# Fitting a minibinder to a thioredoxin domain

How can a binder cover greasy side chains while accommodating the charges around them? This site on a thioredoxin domain-containing protein from Rhodosorus marinus sets leucines and prolines among lysines and arginines.

Target sequence: MYSFVNGVGFESRRGGVAKRERRARFTVVEAVRSLKDADFEESVLKAEKPVLVDFYATWCGPCKLLSPLVDWAGREYKDSLEVYKVNIDEETEYVKMFNISALPHLVLFHNGKDKMHVTGLLKKGELAKQLEEHLQN

Starting minibinder: QLSEEEREELFFYLLDLFIDAYAETGSAKAVKEAYDSLSEEEQEEFEYMYEEMGMMDEFLDFLQ

Backbone model:
């Protein structure tokens, strides 16, 4: 019995049919790649595309709520954005350089500069809006 | 049965609710209460998506 499915109303939101076919199944979500300090300059600071970096730690509870959203952003904007994650217990150089002092913490880099910082949780629409403002360029 | 797009839509709808619960309280307990208030089917669909992402253990630890 799927009464909750009927109450959710998702069928009325199927207007994006063509986009759904691009995402045929959620069985394999490419994990956001882990980034080491040694690779940060080439992968982030010298990247041609904007780069979103998720600074996290395994002891950070709310980081676990944010992770699916970051994975989503990497898939949704894959042609215009690169996405990485940095474990702040294992990689400390750039955490110090960019003064990452609270988690979760997202930074958008472009042309070697930190264009956007977000500390704490945000919802999907909020992240999409902020990213799209910077990805227009 | 939900399509995969409907599952994704449900997942992020519920995730937004949990983010709101955390933002209002600063508390993982509020998220656990919101999760526990879901129907069994909603919980199963939410967990399915976390499992497909390889993050299920992390989510369960958060709810402890």
């Amino acid at each position: 019995m799927y009464s909750f499915v009927n109450g959710v109303g998702f069928e009325s939101r199927r207007g994006g049919v063509a986009k759904r076919e691009r995402r045929a199944r959620f069985t394999v979500v490419e994990a956001v790649r882990s980034l080491k300090d040694a690779d940060f300059e080439e992968s982030v600071l010298k990247a041609e595309k904007p780069v979103l970096v998720d600074f996290y730690a395994t002891w950070c509870g709310p980081c676990k709520l944010l992770s699916p959203l970051v994975d989503w952003a990497g898939r949704e904007y894959k042609d215009s954005l690169e996405v990485y994650k940095v474990n702040i217990d294992e990689e400390t150089e750039y955490v110090k350089m960019f003064n990452i002092s609270a988690l979760p913490h997202l930074v958008l880099f472009h042309n070697g500069k930190d264009k956007m910082h977000v500390t704490g949780l945000l919802k999907k629409g909020e992240l999409a809006k902020q990213l799209e403002e910077h990805l227009q360029n | 049965q939900l399509s995969e797009e409907e599952r994704e839509e449900l997942f992020f709808y519920l995730l937004d609710l949990f983010i709101d619960a955390y933002a209002e309280t600063g508390s993982a307990k509020a998220v656990k209460e919101a999760y526990d208030s879901l129907s069994e089917e909603e919980q199963e669909e939410f967990e399915y998506m976390y499992e497909e992402m390889g993050m299920m253990d992390e989510f369960l630890d958060f709810l402890q």

Target residues are marked as such; all others are the binder's. Initially, binder helix 1 lies across target Leu65, Pro68, Leu69 and Leu121 through Lys124, while helices 3 and 4 gather around target Lys64 and Pro68.

Every structure and effect on binding here is computed by a predictive model, not measured. Each candidate modifies the running best, and its mutations carry forward only if it takes that place.

## Candidate 1

Problem: What do E6A, L15Y, Y50V and D61E do to the starting design?

Solution: Predicted affinity falls. Tyr15 in helix 1 trades target Pro68 for Leu69. Val50 in helix 3 loses tyrosine's packing on target Pro68 and its hydrogen bond to the target Lys64 backbone. Uncovering the proline may be the cost.

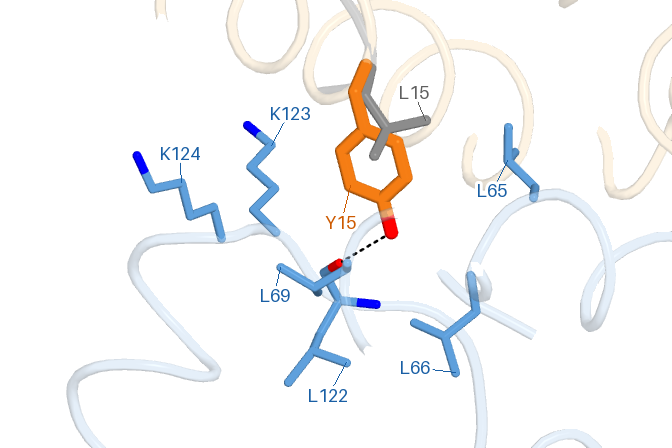
L15Y near target Leu65 and Leu69, with the old side chain gray, the new orange and target residues blue. These views use one predicted model apiece and draw its polar contacts as dashes; the text follows the consensus of the predictions, so the two can differ.

## Candidate 2

Problem: How do F11W, F18I, E42F and F59A fare?

Solution: Predicted affinity falls sharply. Phe11 originally rests on target Pro68, while Phe18 and Phe59 graze target Leu65. Replacing all three may disrupt hydrophobic packing, but no reliable pose emerges to show it.

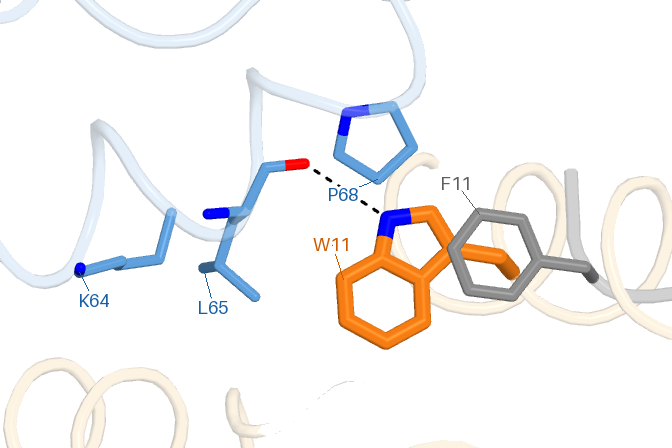
F11W with target Lys64, Leu65 and Pro68.

## Candidate 3

Problem: What follows from L2F, E4G and E41D?

Solution: Predicted affinity holds about level. Gly4 gives up a salt bridge to target Arg25, while Asp41 leaves target Phe4 and pairs with target Arg13. One charge pair may offset the other.

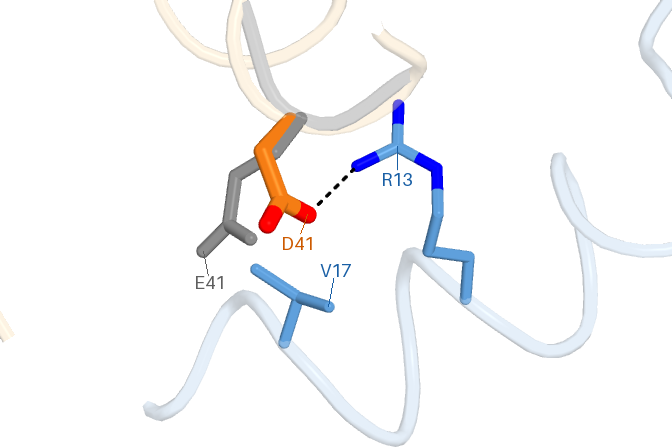
E41D with target Arg13 and Val17.

## Candidate 4

Problem: What about F11W, D20E, Y22F and E58A?

Solution: Predicted affinity falls steeply. Every mutated position keeps its partners, although the binder shifts and Phe12 slips off target Pro68. The contacts hardly explain so large a loss.

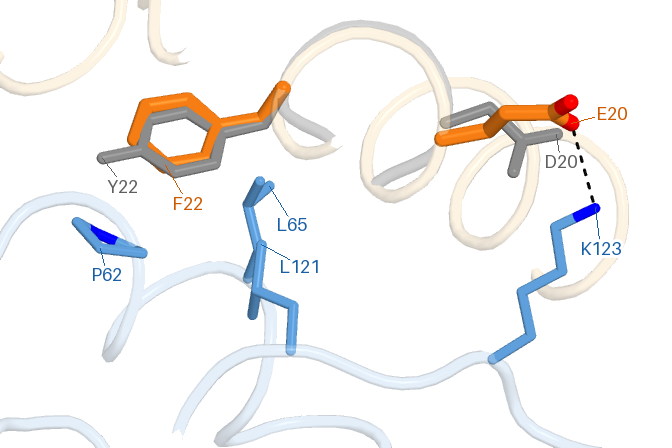
Y22F and D20E with target Pro62, Leu121 and Lys123.

## Candidate 5

Problem: Where do A23M, E40D and E52K lead?

Solution: Predicted affinity rises, making this the running best. Met23 in helix 1 reaches target Leu121, which alanine does not, plausibly extending the hydrophobic interface. Asp40 has no steady partner and Lys52 only brushes the target, but neither can be ruled out.

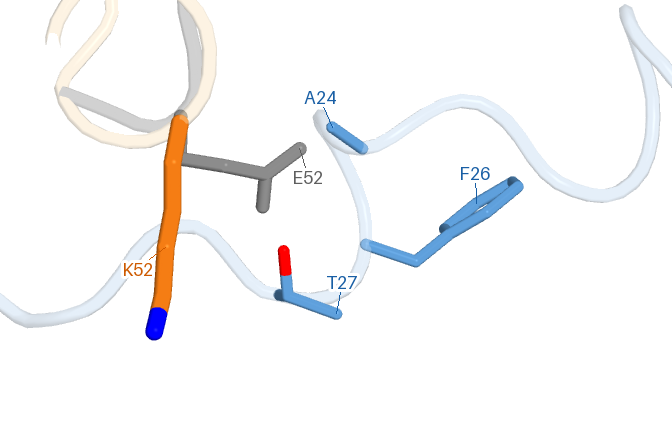
E52K with target Ala24, Phe26 and Thr27.

## Candidate 6

Problem: What happens with Y50N, K52Y and E58Y?

Solution: Predicted affinity falls. Small, polar Asn50 loses both the hydrogen bond to target Lys64 and the packing on target Pro68. The new tyrosines find no additional partners, so they seem to offer little compensation.

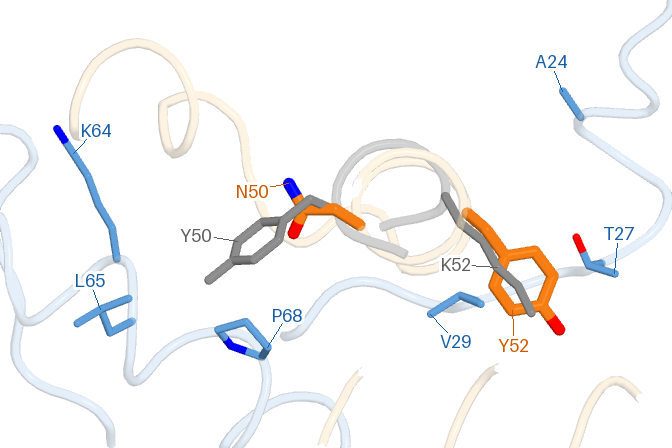
K52Y and Y50N with target Thr27, Lys64 and Pro68.

## Candidate 7

Problem: And Y50F, K52N and E58D, at the same positions?

Solution: Predicted affinity is essentially unchanged. Phe50 lacks the hydrogen-bonding hydroxyl but still covers target Pro68, and Asp58 stays against target Lys64. This suggests that position 50 contributes mainly nonpolar surface.

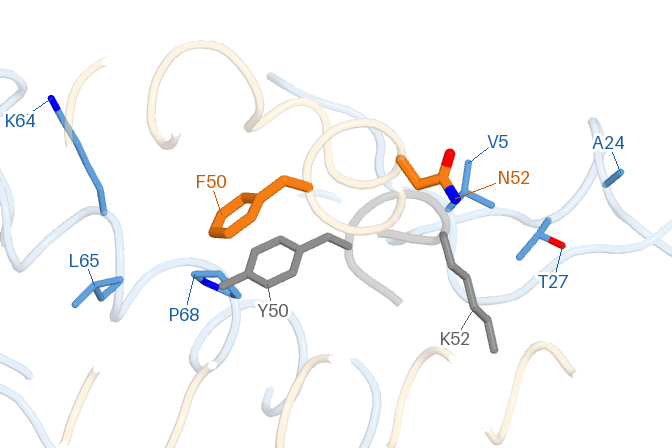
Y50F and K52N with target Thr27, Lys64 and Pro68.

## Candidate 8

Problem: What comes of E45V, E51D, E58D and D61E?

Solution: Predicted affinity rises, and all four join the running best. As the binder shifts, Asp51 and Lys52 in helix 3 settle against target Phe26, while Asp58 keeps target Lys64. The added contact with that target loop may explain the gain.

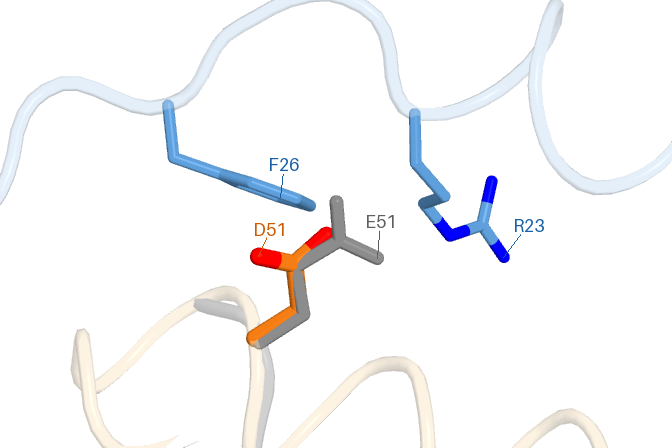
E51D with target Arg23 and Phe26.

## Candidate 9

Problem: How does the design respond to L15K, T25S and F59S?

Solution: Predicted affinity falls a long way, and the binder cannot be placed with confidence. Of the replaced residues, only Leu15 has steady contacts, with target Leu65, Pro68 and Leu69. Burying a charged lysine there is probably costly.

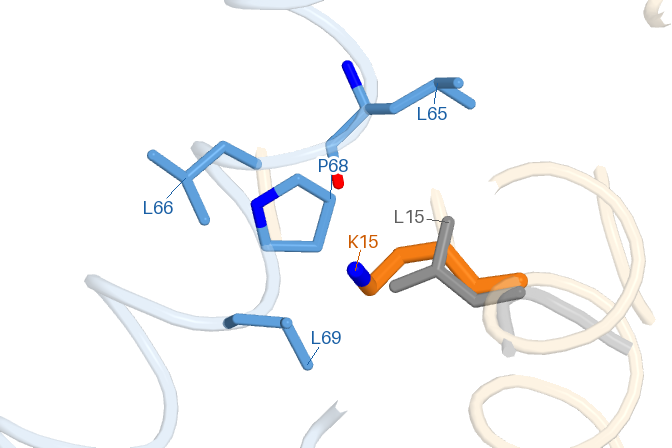
L15K overlaid near target Leu65, Pro68 and Leu69.

## Candidate 10

Problem: What is the effect of M23E, A34V and K52N?

Solution: Predicted affinity falls. Glu23 puts a charge where methionine meets target Leu121, a likely mismatch, and Asp16 loses its hydrogen bond to the target Lys124 backbone. Asn52 exchanges packing on target Phe26 for a backbone hydrogen bond with target Val29.

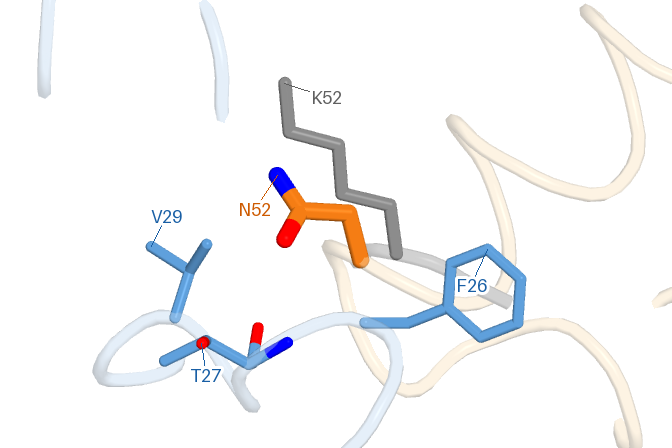
K52N with target Phe26, Thr27 and Val29.

## Candidate 11

Problem: What should we expect from D16W, E47A, Y48L and M55Y?

Solution: A large fall in predicted affinity follows. Trp16 keeps target Lys123 but loses the hydrogen bond to target Lys124. Leu48 leaves target Phe26, and Tyr55 retains target Ser67 without Pro68 or Asp71. With three helices affected, no single mutation can be blamed.

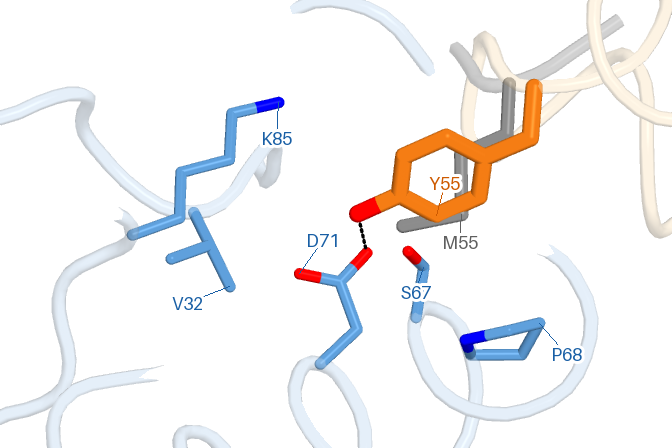
M55Y with target Ser67, Pro68 and Asp71.

## Candidate 12

Problem: How do F12Y, E47D and D51E compare with the running best?

Solution: Predicted affinity barely moves. Tyr12 preserves phenylalanine's packing and adds hydrogen bonds to target Arg75 and the target Pro68 backbone. Meanwhile Glu51 and Lys52 leave target Phe26, so gains and losses may cancel.

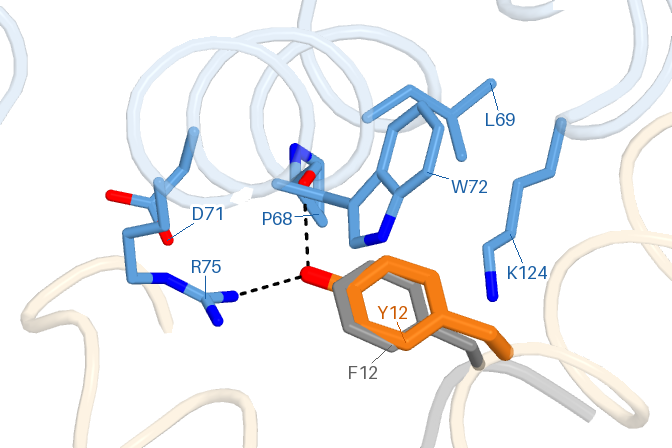
F12Y with target Pro68, Trp72 and Arg75.

## Candidate 13

Problem: What do R7K, E44D and M55L bring?

Solution: Predicted affinity rises, giving a new running best. Leu55 in helix 4 keeps target Ser67 and Pro68 but leaves Asp71, and Asp58 gains a hydrogen bond to target Ser67. Compact leucine may seat this helix better; the other mutations make no steady contact.

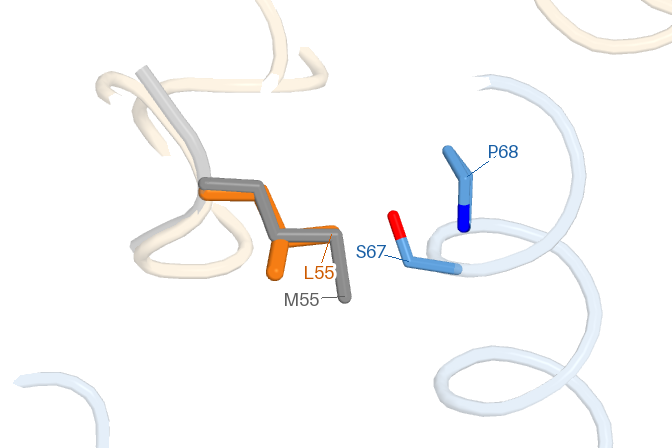
M55L with target Ser67 and Pro68.

## Candidate 14

Problem: What results from L15F, D20S and L55F?

Solution: Predicted affinity falls heavily. Phe15 loses target Leu65, and Ser20 replaces a salt bridge to target Lys123 with a hydrogen bond. Phe55 reaches target Asp71, but Tyr50 and Asp58 lose their hydrogen bonds. The bulkier rings may push the helices out of position.

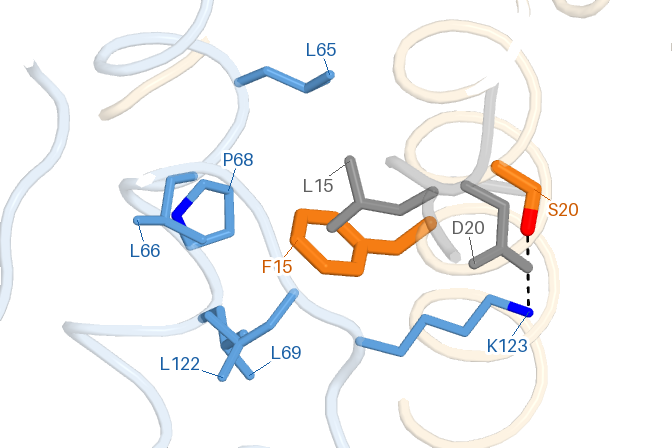
L15F and D20S with target Leu65, Leu69 and Lys123.

## Candidate 15

Problem: How do E4V, Y50M, K52G and F62H turn out?

Solution: Here predicted affinity falls. Met50 still covers target Pro68, without tyrosine's hydrogen bond, while His62 in helix 4 leaves target Leu65 for Gly61 and Lys64. A polar ring may suit that leucine poorly, and Gly52 may loosen helix 3.

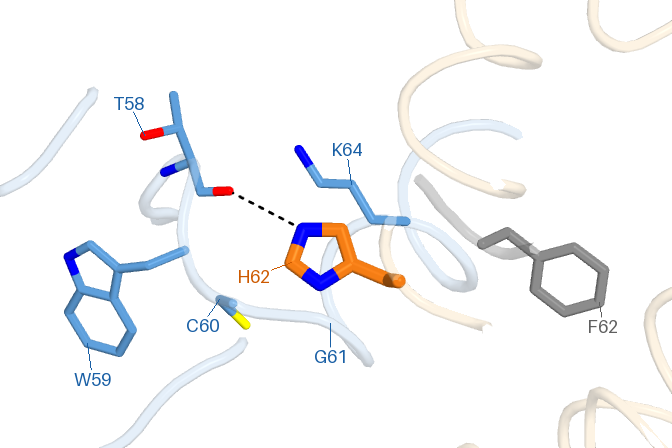
F62H with target Gly61 and Lys64.

## Candidate 16

Problem: What changes with E4K, K7R, F11E and L15W?

Solution: Predicted affinity falls sharply. Glu11 abandons target Pro68. Trp15 reaches additional residues and hydrogen-bonds to the target Leu65 backbone, yet Asp16, Ile19 and Asp20 lose contacts along target Leu122 through Lys124. Its bulk may displace helix 1.

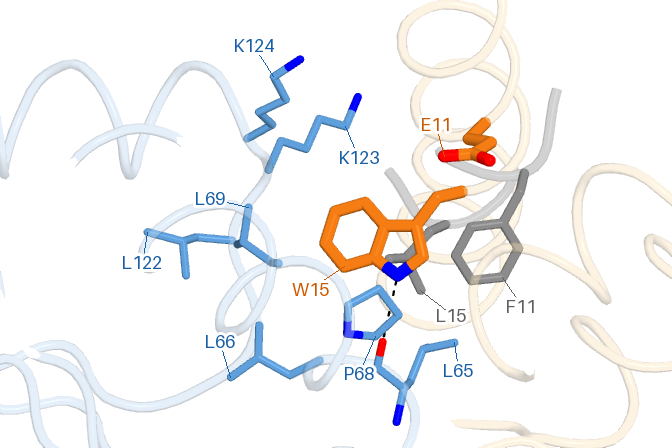
L15W and F11E with target Leu65, Pro68 and Lys123.

## Candidate 17

Problem: Where do E24K, M49V, Y50L and M56L take the design?

Solution: Predicted affinity rises, and this becomes the running best. Leu50 keeps target Pro68, while Tyr22 and Phe59 take over target Leu65 from Leu15. Hydrogen bonds from positions 50 and 58 disappear, so nonpolar repacking may outweigh them, though no mutation is tested alone.

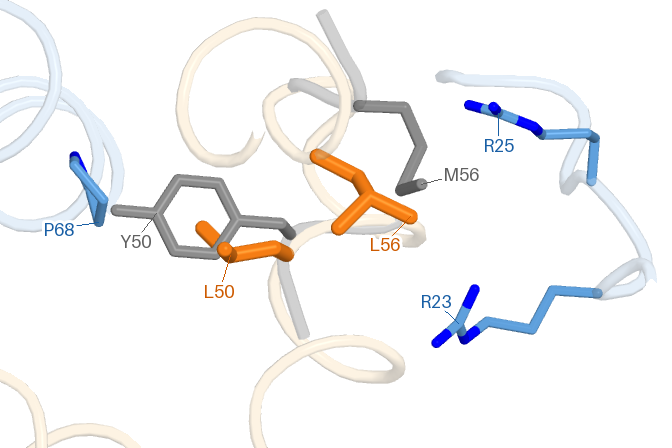
Y50L and M56L with target Arg23, Arg25 and Pro68.

## Candidate 18

Problem: What do Y48E, L55S and D58E do?

Solution: Predicted affinity falls. Glu48 loses target Phe26, and Ser55 gives up target Ser67 and Pro68, merely skimming Asp71. Glu58 still meets target Lys64, so lost hydrophobic cover is the likelier cause.

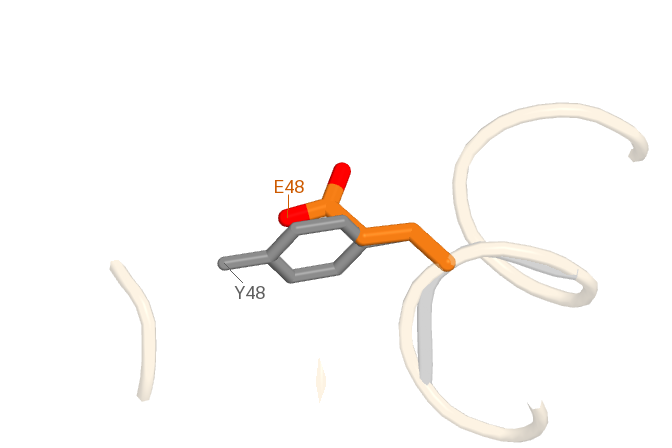
Y48E, with no target residue near enough to draw.

## What this target wants

Candidate 17 is the overall best, with predicted affinity far above the start. It also carries the mutations of candidates 5, 8 and 13.

Final sequence: QLSEEEKEELFFYLLDLFIDAYMKTGSAKAVKEAYDSLSDEEQDVFEYVLDKMGLLDDFLEFLQ

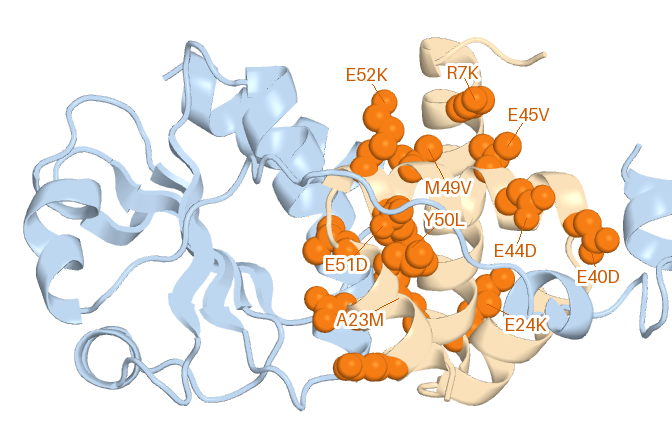
The final complex, with the target pale blue, the binder pale orange and side chains that differ from the start as orange spheres.

The predictions favor nonpolar cover around target Pro68 and Leu69, supplied by Phe11, Phe12, Leu15, Leu50, Met53 and Leu55. Position 12 appears to accept tyrosine too, and position 50 seems to need reach more than a hydrogen bond. Aromatic Tyr22, Phe59 and Phe62 meet target Leu65, while aliphatic Ile19 and Met23 cover target Leu121.

At the rim, the favored design uses acids: Asp16 hydrogen-bonds to the target Lys124 backbone, and Asp20, Asp51 and Glu61 pair with target Lys123, Arg25 and Lys64, respectively. Tyr48, Asp51 and Lys52 also rest on target Phe26.

The predictions discourage charge at positions 11, 15 and 23, tryptophan at 11 and 16, aromatic bulk at 15 and 55, small polar residues at 50 and 55, and removing the ring at 48. Because the mutations come in groups, each preference remains an inference.